How can a binder grip a surface that mixes oily side chains with a crowd of negative charges? This site on a lipocalin-like domain-containing protein from Rhodospirillales poses that problem, since covering hydrophobic groups can also strip water from neighbouring carboxylates.

The target: MTGKAHPMLGKWQITSMDLWDGAFIDLLGPGYIRFDADGGGEFAFGAVQGGLDCGFASHSIDFTWEGSDEMDPARCDDDAQLEEDGTITGEIRSHRGDEASFTTRRW

The starting design, a helical minibinder of 90 residues: SNEALEKAKSALRRVEQFEERGRKNPEAEKKHKFVYENLRKVAEIALKDLSKTREELKRIVEEYAKEFKDPENKALFLKIANALVDRLFQ

Structure prediction before any mutation:
């Protein structure tokens, strides 16, 4: 990452997921994912939250996360990519075996 | 008003999604069943009596919280129940 901010940095609202509707996503506040320039970040949706450790590519981010899911410790490796329409899509997998795709828009 | 009814229905729908998620994952259901049951009771009270205030519903949440033996499940119940109550009055 040299000379310009990565296009996926900042806070993004989770607008949909394939497994969950908006009522679940926004249970404890609007669902979101945030990517920070230092390689950190966080997400929250439903009763899931995690802190990120990111690896940047030109139009995608691979990340590990660690946090909680309904108060249970949870962690996984997941990824996100920037789409041509300016949205971010990706997956957040659950220690319970769920694999939830997500779509975002900038906050 | 119709807005209060819709918010109470939304609260119940969110509880139903936790219950559905639990049914898909037997370990989570076994661990959190009492949480889901008491969340449903709170949502149903709010739906049955739209005149309850935020303070009255929070007192009810605190009374149900006393029934929990497991402090982690108690914390989960309080976190979700208080969020559901607060959203009724946003």
């Amino acid at each position: 990452m040299t000379g310009k901010a990565h296009p996926m940095l900042g806070k993004w609202q989770i607008t949909s997921m394939d497994l969950w509707d908006g009522a679940f996503i926004d249970l404890l506040g609007p669902g979101y994912i945030r990517f920070d320039a230092d390689g950190g970040g966080e997400f929250a949706f439903g009763a899931v939250q995690g802190g990120l450790d990111c690896g940047f590519a030109s139009h995608s981010i691979d990340f590990t996360w660690e946090g909680s899911d309904e108060m249970d410790p949870a962690r996984c490796d997941d990824d996100a990519q920037l789409e041509e329409d300016g949205t971010i899509t990706g997956e957040i997998r659950s220690h319970r075996g769920d694999e939830a795709s997500f779509t975002t828009r900038r906050w | 008003s119709n807005e209060a009814l819709e918010k109470a229905k939304s609260a119940l729908r969110r509880v139903e999604q936790f219950e559905e998620r639990g049914r898909k994952n037997p370990e989570a259901e076994k661990k959190h069943k009492f949480v889901y049951e008491n969340l449903r009771k709170v949502a149903e009270i709010a739906l049955k009596d739209l005149s309850k205030t935020r303070e009255e519903l929070k007192r009810i949440v605190e009374e149900y919280a006393k029934e929990f033996k497991d402090p982690e499940n108690k914390a989960l119940f309080l976190k979700i129940a208080n969020a559901l109550v607060d959203r009724l009055f946003q």

Every complex here is modelled, and every outcome is a prediction drawn from those models, not a measurement. Each candidate carries replacements in the binder and is compared with the reference, the best design so far.

## Candidate 1: Ile80 and Ala83

On helix 4, Ile80 rests against target Leu27, and Ala83 against target Leu28. What do Ile80Tyr and Ala83Val do together?

Result: Predicted binding is far weaker, and no reliable pose emerges. The added bulk may crowd the leucines, but neither replacement can be blamed alone.

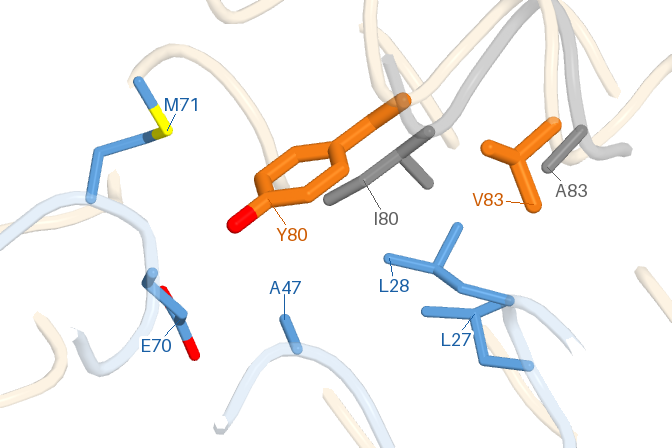
Ile80Tyr and Ala83Val laid onto the reference pose, with old side chains gray, new ones orange, and target residues, including Leu27 and Leu28, blue. Dashes in these pictures mark polar contacts in a single prediction; the discussion ignores those that don't recur across predictions.

## Candidate 2: Leu76

Leu76, also on helix 4, lies against target Glu70 and Met71. Does Leu76Met matter?

Result: Predicted affinity is about the same, so the reference stays. Methionine touches the same residues, suggesting that either hydrophobic side chain serves.

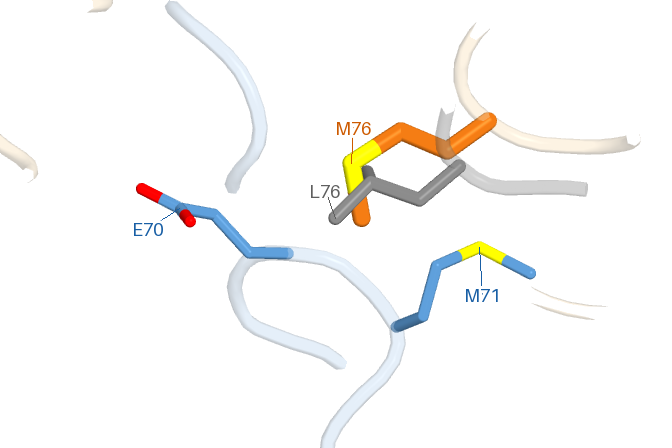
Leu76Met beside target Glu70 and Met71.

## Candidate 3: Arg21

From helix 1, Arg21 contacts the target's Trp20 and Phe24 and forms salt bridges with its Asp69, Glu70 and Asp98, but sits near its positive Arg96. How does Arg21Asp fare?

Result: It is predicted to impair binding severely, leaving the pose uncertain. A short, negative side chain probably loses the aromatic packing and repels the acids.

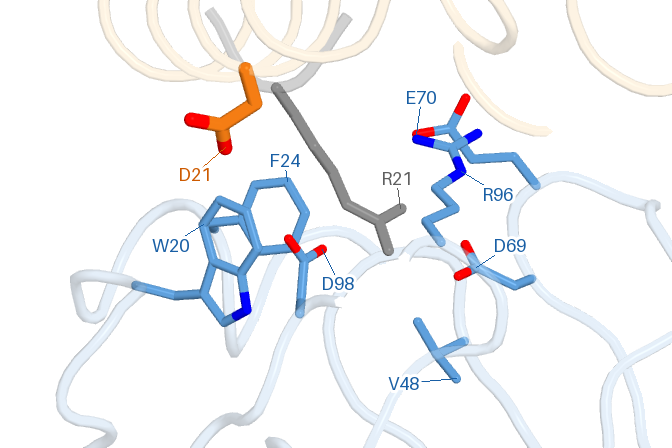
Arg21Asp on the reference pose, among target Trp20, Phe24, Asp69, Glu70 and Asp98.

## Candidate 4: Ala28

Ala28, on helix 2, only grazes target Arg96. What follows from Ala28Glu?

Result: Predicted affinity decreases sharply, with no dependable placement of the binder. Repulsion from the target's nearby acids plausibly outweighs any attraction to Arg96.

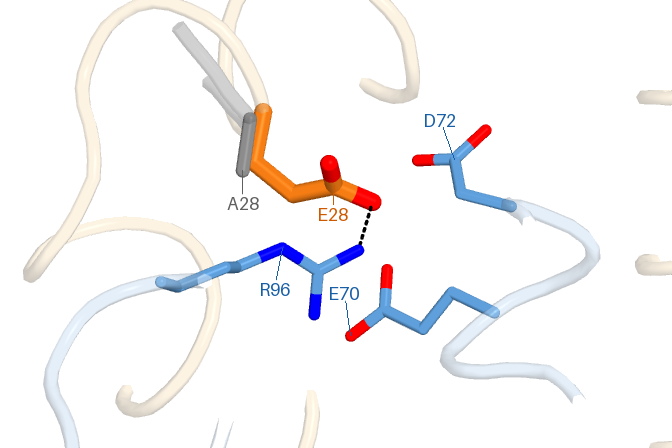
Ala28Glu near target Glu70, Asp72 and Arg96.

## Candidate 5: Ala83

Back on helix 4, Ala83 meets target Leu28. What does the larger side chain of Ala83Leu bring?

Result: This candidate is far inferior by the score and lacks a trustworthy pose. The helix probably lies too close to the target here to admit leucine.

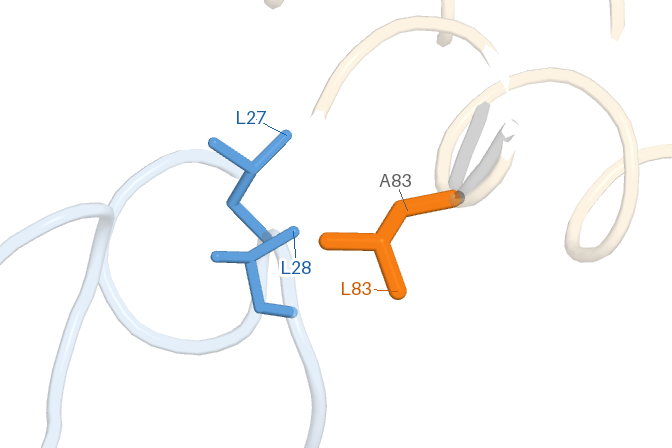
Ala83Leu on the reference pose, with target Leu27 and Leu28.

## Candidate 6: Phe18

Phe18, on helix 1, nestles among target Phe24, Leu27, Ala47 and Glu70. What happens with Phe18Val?

Result: Predicted binding is much weaker, and the complex cannot be modelled with confidence. Valine may be too short to reach the patch, and its branching next to the backbone suits helices poorly.

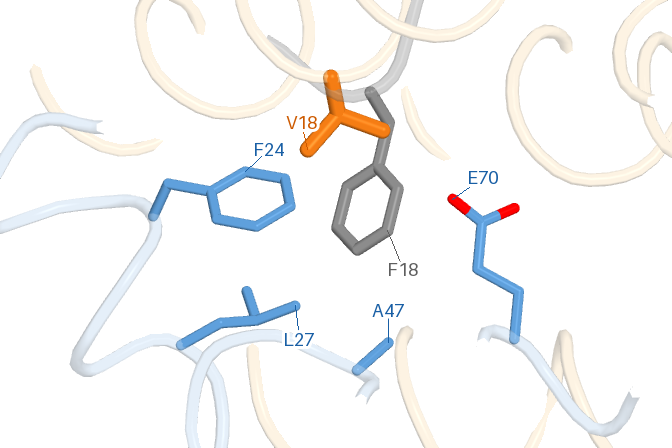
Phe18Val on the reference pose, with target Phe24, Leu27, Ala47 and Glu70.

## Candidate 7: Gln17

The adjacent Gln17 hydrogen-bonds to target Asp21 and to the backbone of target Phe24, against which it also packs. How does Gln17Asn compare?

Result: It is predicted to diminish binding greatly, with no convincing pose. One methylene shorter, asparagine presumably cannot bring its amide to the same partners.

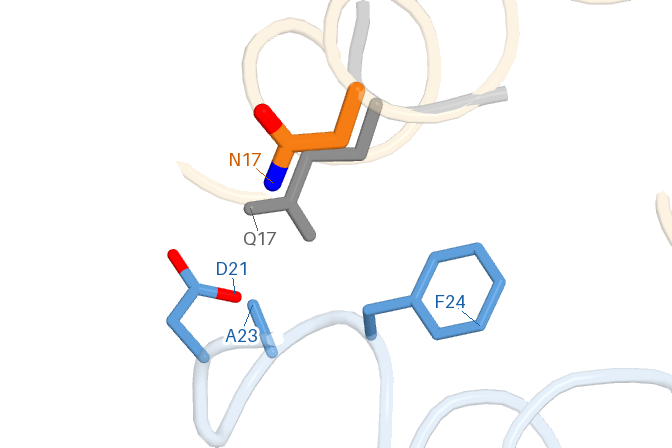
Gln17Asn on the reference pose, with target Asp21, Ala23 and Phe24.

## Candidate 8: Glu72

Glu72, on helix 4, touches target Met71 and lies near target Asp72. What does Glu72Lys do?

Result: Predicted affinity increases, and this becomes the reference. Lysine keeps the Met71 contact and forms a salt bridge with Asp72, although binder Arg21 loses its bridge to target Asp98. Relief of repulsion between acids may be enough to explain the gain.

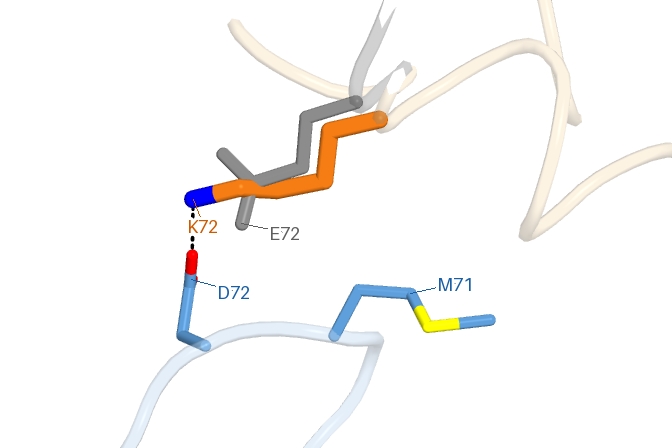
Glu72Lys beside target Met71 and Asp72.

## Candidate 9: Arg87

Further along helix 4, Arg87 hydrogen-bonds to the backbone of target Asp26. What is the effect of Arg87Lys?

Result: Predicted binding is far stronger, and the replacement is carried forward. Lysine keeps that bond and adds packing against target Leu27. Helix 1 contacts also shift, with Arg14 and Gln17 gaining interactions with target Asp21, so the benefit may extend beyond the lysine itself.

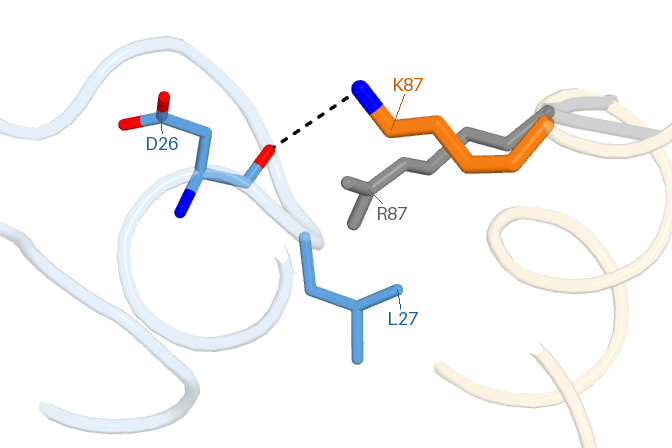
Arg87Lys with target Asp26 and Leu27, the earlier binder laid onto the new pose.

## Candidate 10: Ala28

Ala28 still makes only glancing contact with target Arg96. What about Ala28Arg?

Result: It is predicted to boost binding and joins the reference. Arginine forms a salt bridge with target Asp69 and a hydrogen bond to target Ser94. Taken with Ala28Glu, this suggests that the acidic surroundings matter more than the neighbouring Arg96.

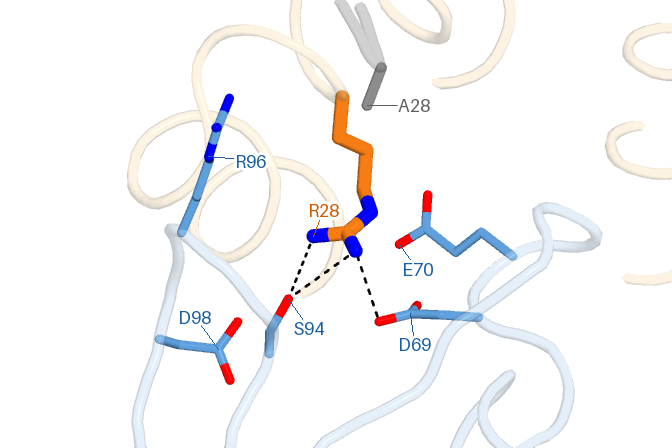
Ala28Arg among target Asp69, Ser94 and Arg96.

## Candidate 11: Gln17

Gln17 now lies against target Trp20 and Phe24, hydrogen-bonding to both the side chain and backbone of target Asp21. How does Gln17Tyr fare?

Result: Predicted affinity decreases. Tyrosine keeps these partners, so its own contacts do not explain the drop. Its bulk may disturb other packing, as binder Arg14, Glu20 and Lys24 lose touch with target Leu27, Trp20 and Asp98, respectively.

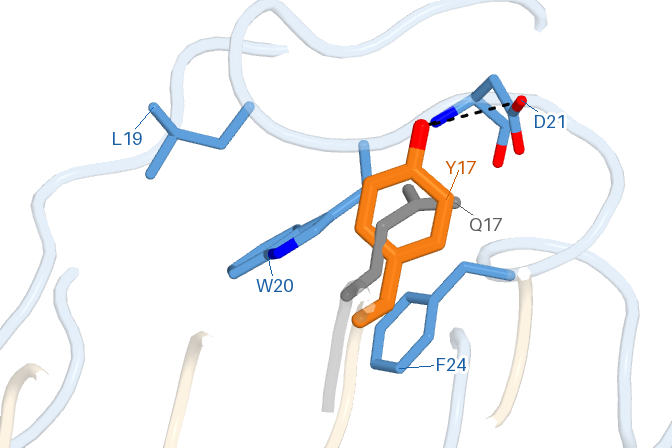
Gln17Tyr with target Leu19, Trp20, Asp21 and Phe24.

## Candidate 12: Lys72

Lys72 touches target Met71 and pairs with target Asp72. What comes of Lys72Trp?

Result: Predicted binding is essentially unchanged, and lysine stays. Tryptophan keeps the Met71 contact without the salt bridge, suggesting that removing glutamate accounts for much of the earlier gain.

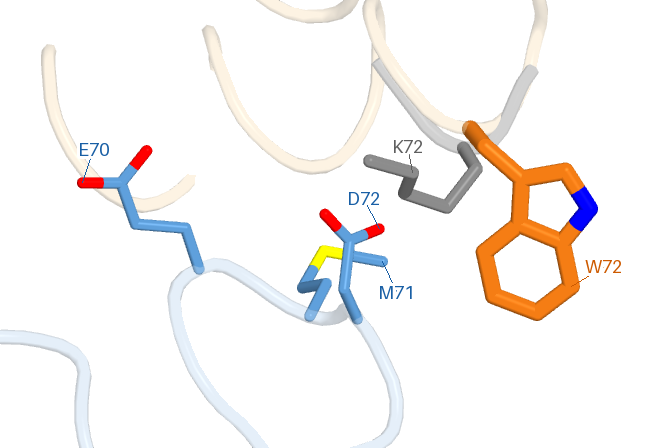
Lys72Trp beside target Glu70, Met71 and Asp72.

## Candidate 13: Arg14 and Lys24

On helix 1, Arg14 contacts target Ala23 and Leu27 and hydrogen-bonds to the Ala23 backbone, while Lys24 leans on target Asp98. What do Arg14Val and Lys24Asn do together?

Result: The pair is predicted to improve binding, and both enter the reference. Val14 gives up the hydrogen bond but packs against target Ala23, Phe24 and Leu27, and Asn24 adds a hydrogen bond to Asp98. Either or both could be responsible.

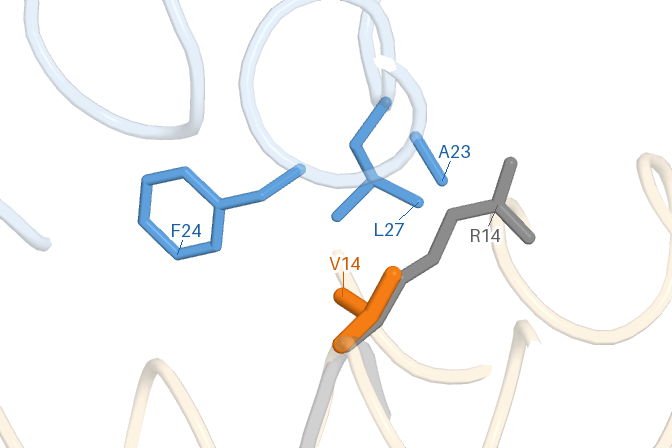
Arg14Val with target Ala23, Phe24 and Leu27.

## Candidate 14: Ser10

Ser10, on helix 1, just brushes target Ala23. Does Ser10Ala change anything?

Result: The two designs are about level by the score, so serine remains. Alanine's contact is equally faint, as expected at an interface's edge.

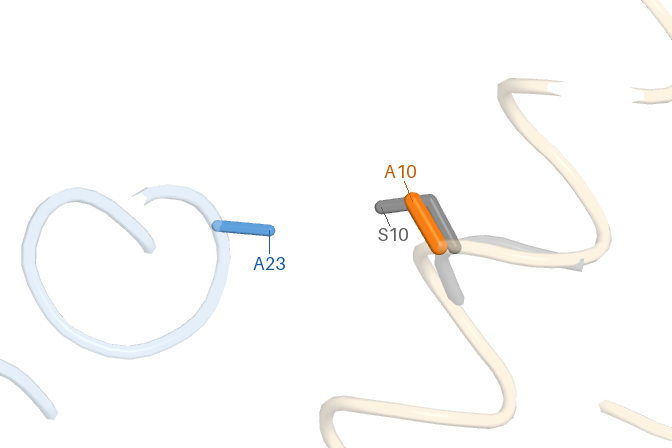
Ser10Ala near target Ala23.

## Candidate 15: His32

His32, on helix 2, rests on target Glu70 and hydrogen-bonds to it and to target Asp72. How does His32Asn compare?

Result: Predicted affinity holds roughly steady, and histidine is retained. Asparagine keeps only the hydrogen bond to Glu70, which may be the interaction that counts.

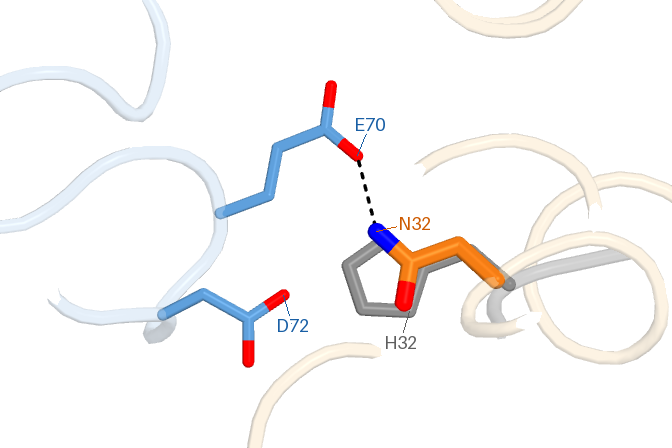
His32Asn beside target Glu70 and Asp72.

## Candidate 16: Lys31

The neighbouring Lys31 forms a salt bridge with target Asp72. What does Lys31Arg do?

Result: Predicted binding is much the same, leaving the reference in place. Arginine makes the same bridge, so either positive group appears adequate.

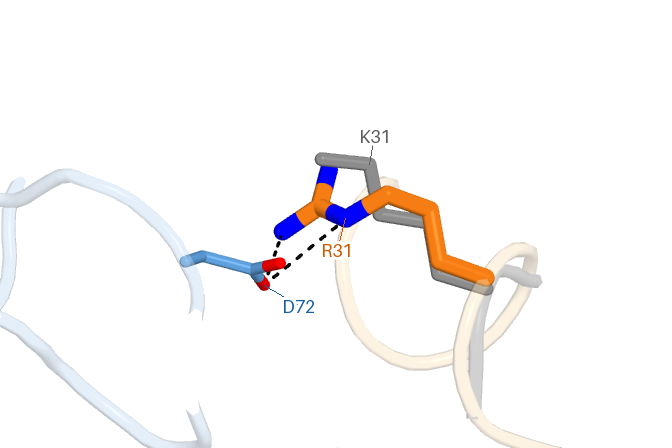
Lys31Arg beside target Asp72.

## Candidate 17: Phe18

Phe18 sits among target Phe24, Leu27, Ala47 and Glu70. What happens with Phe18Leu?

Result: Predicted affinity hardly moves, and phenylalanine stays. Leucine touches only Phe24, while binder Ile80 picks up contact with Leu27. Leucine's greater reach may explain the contrast with valine, although that replacement belongs to a different background.

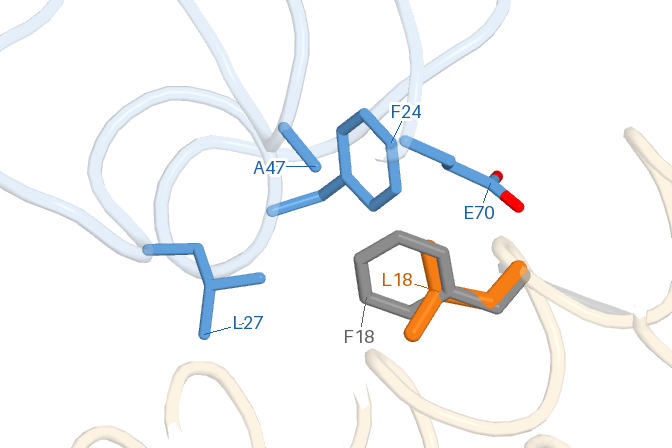
Phe18Leu with target Phe24, Leu27, Ala47 and Glu70.

## What does this target want?

The best design combines Arg14Val, Lys24Asn, Ala28Arg, Glu72Lys and Arg87Lys. Its predicted binding is far stronger than the starting design's, and its interface is modelled with confidence.

Its sequence: SNEALEKAKSALRVVEQFEERGRNNPEREKKHKFVYENLRKVAEIALKDLSKTREELKRIVEEYAKEFKDPKNKALFLKIANALVDKLFQ

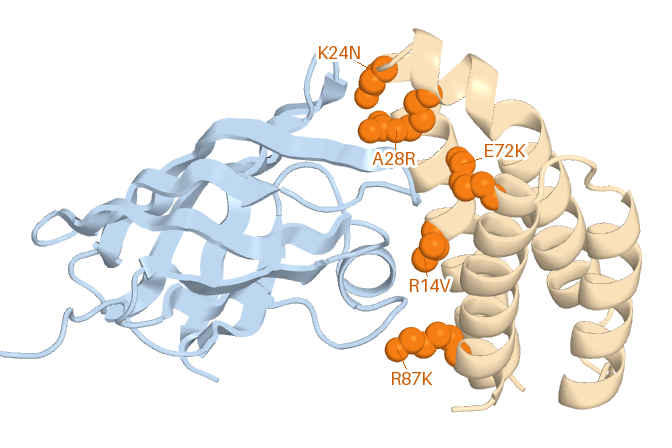
The whole final complex, target pale blue and binder pale orange, with side chains that differ from the start as orange spheres.

Facing the target's acidic loop of Asp69, Glu70 and Asp72, the predictions favor positive charge: arginine at binder positions 21 and 28, and lysine or arginine at 31. A hydrogen-bond donor, histidine or asparagine, suits position 32, while 72 accepts lysine or tryptophan against target Met71.

Across the target's Trp20, Phe24 and Leu27, they favor closely fitted side chains: glutamine at binder position 17, phenylalanine or leucine at 18, a small alanine at 83 and lysine at 87. Valine at 14 and asparagine at 24 are supported only as a pair. Leucine and methionine both serve at 76.

The predictions disfavor acidic residues at binder positions 21, 28 and 72, extra bulk at 83, valine at 18, and either a shorter amide or a bulky tyrosine at 17.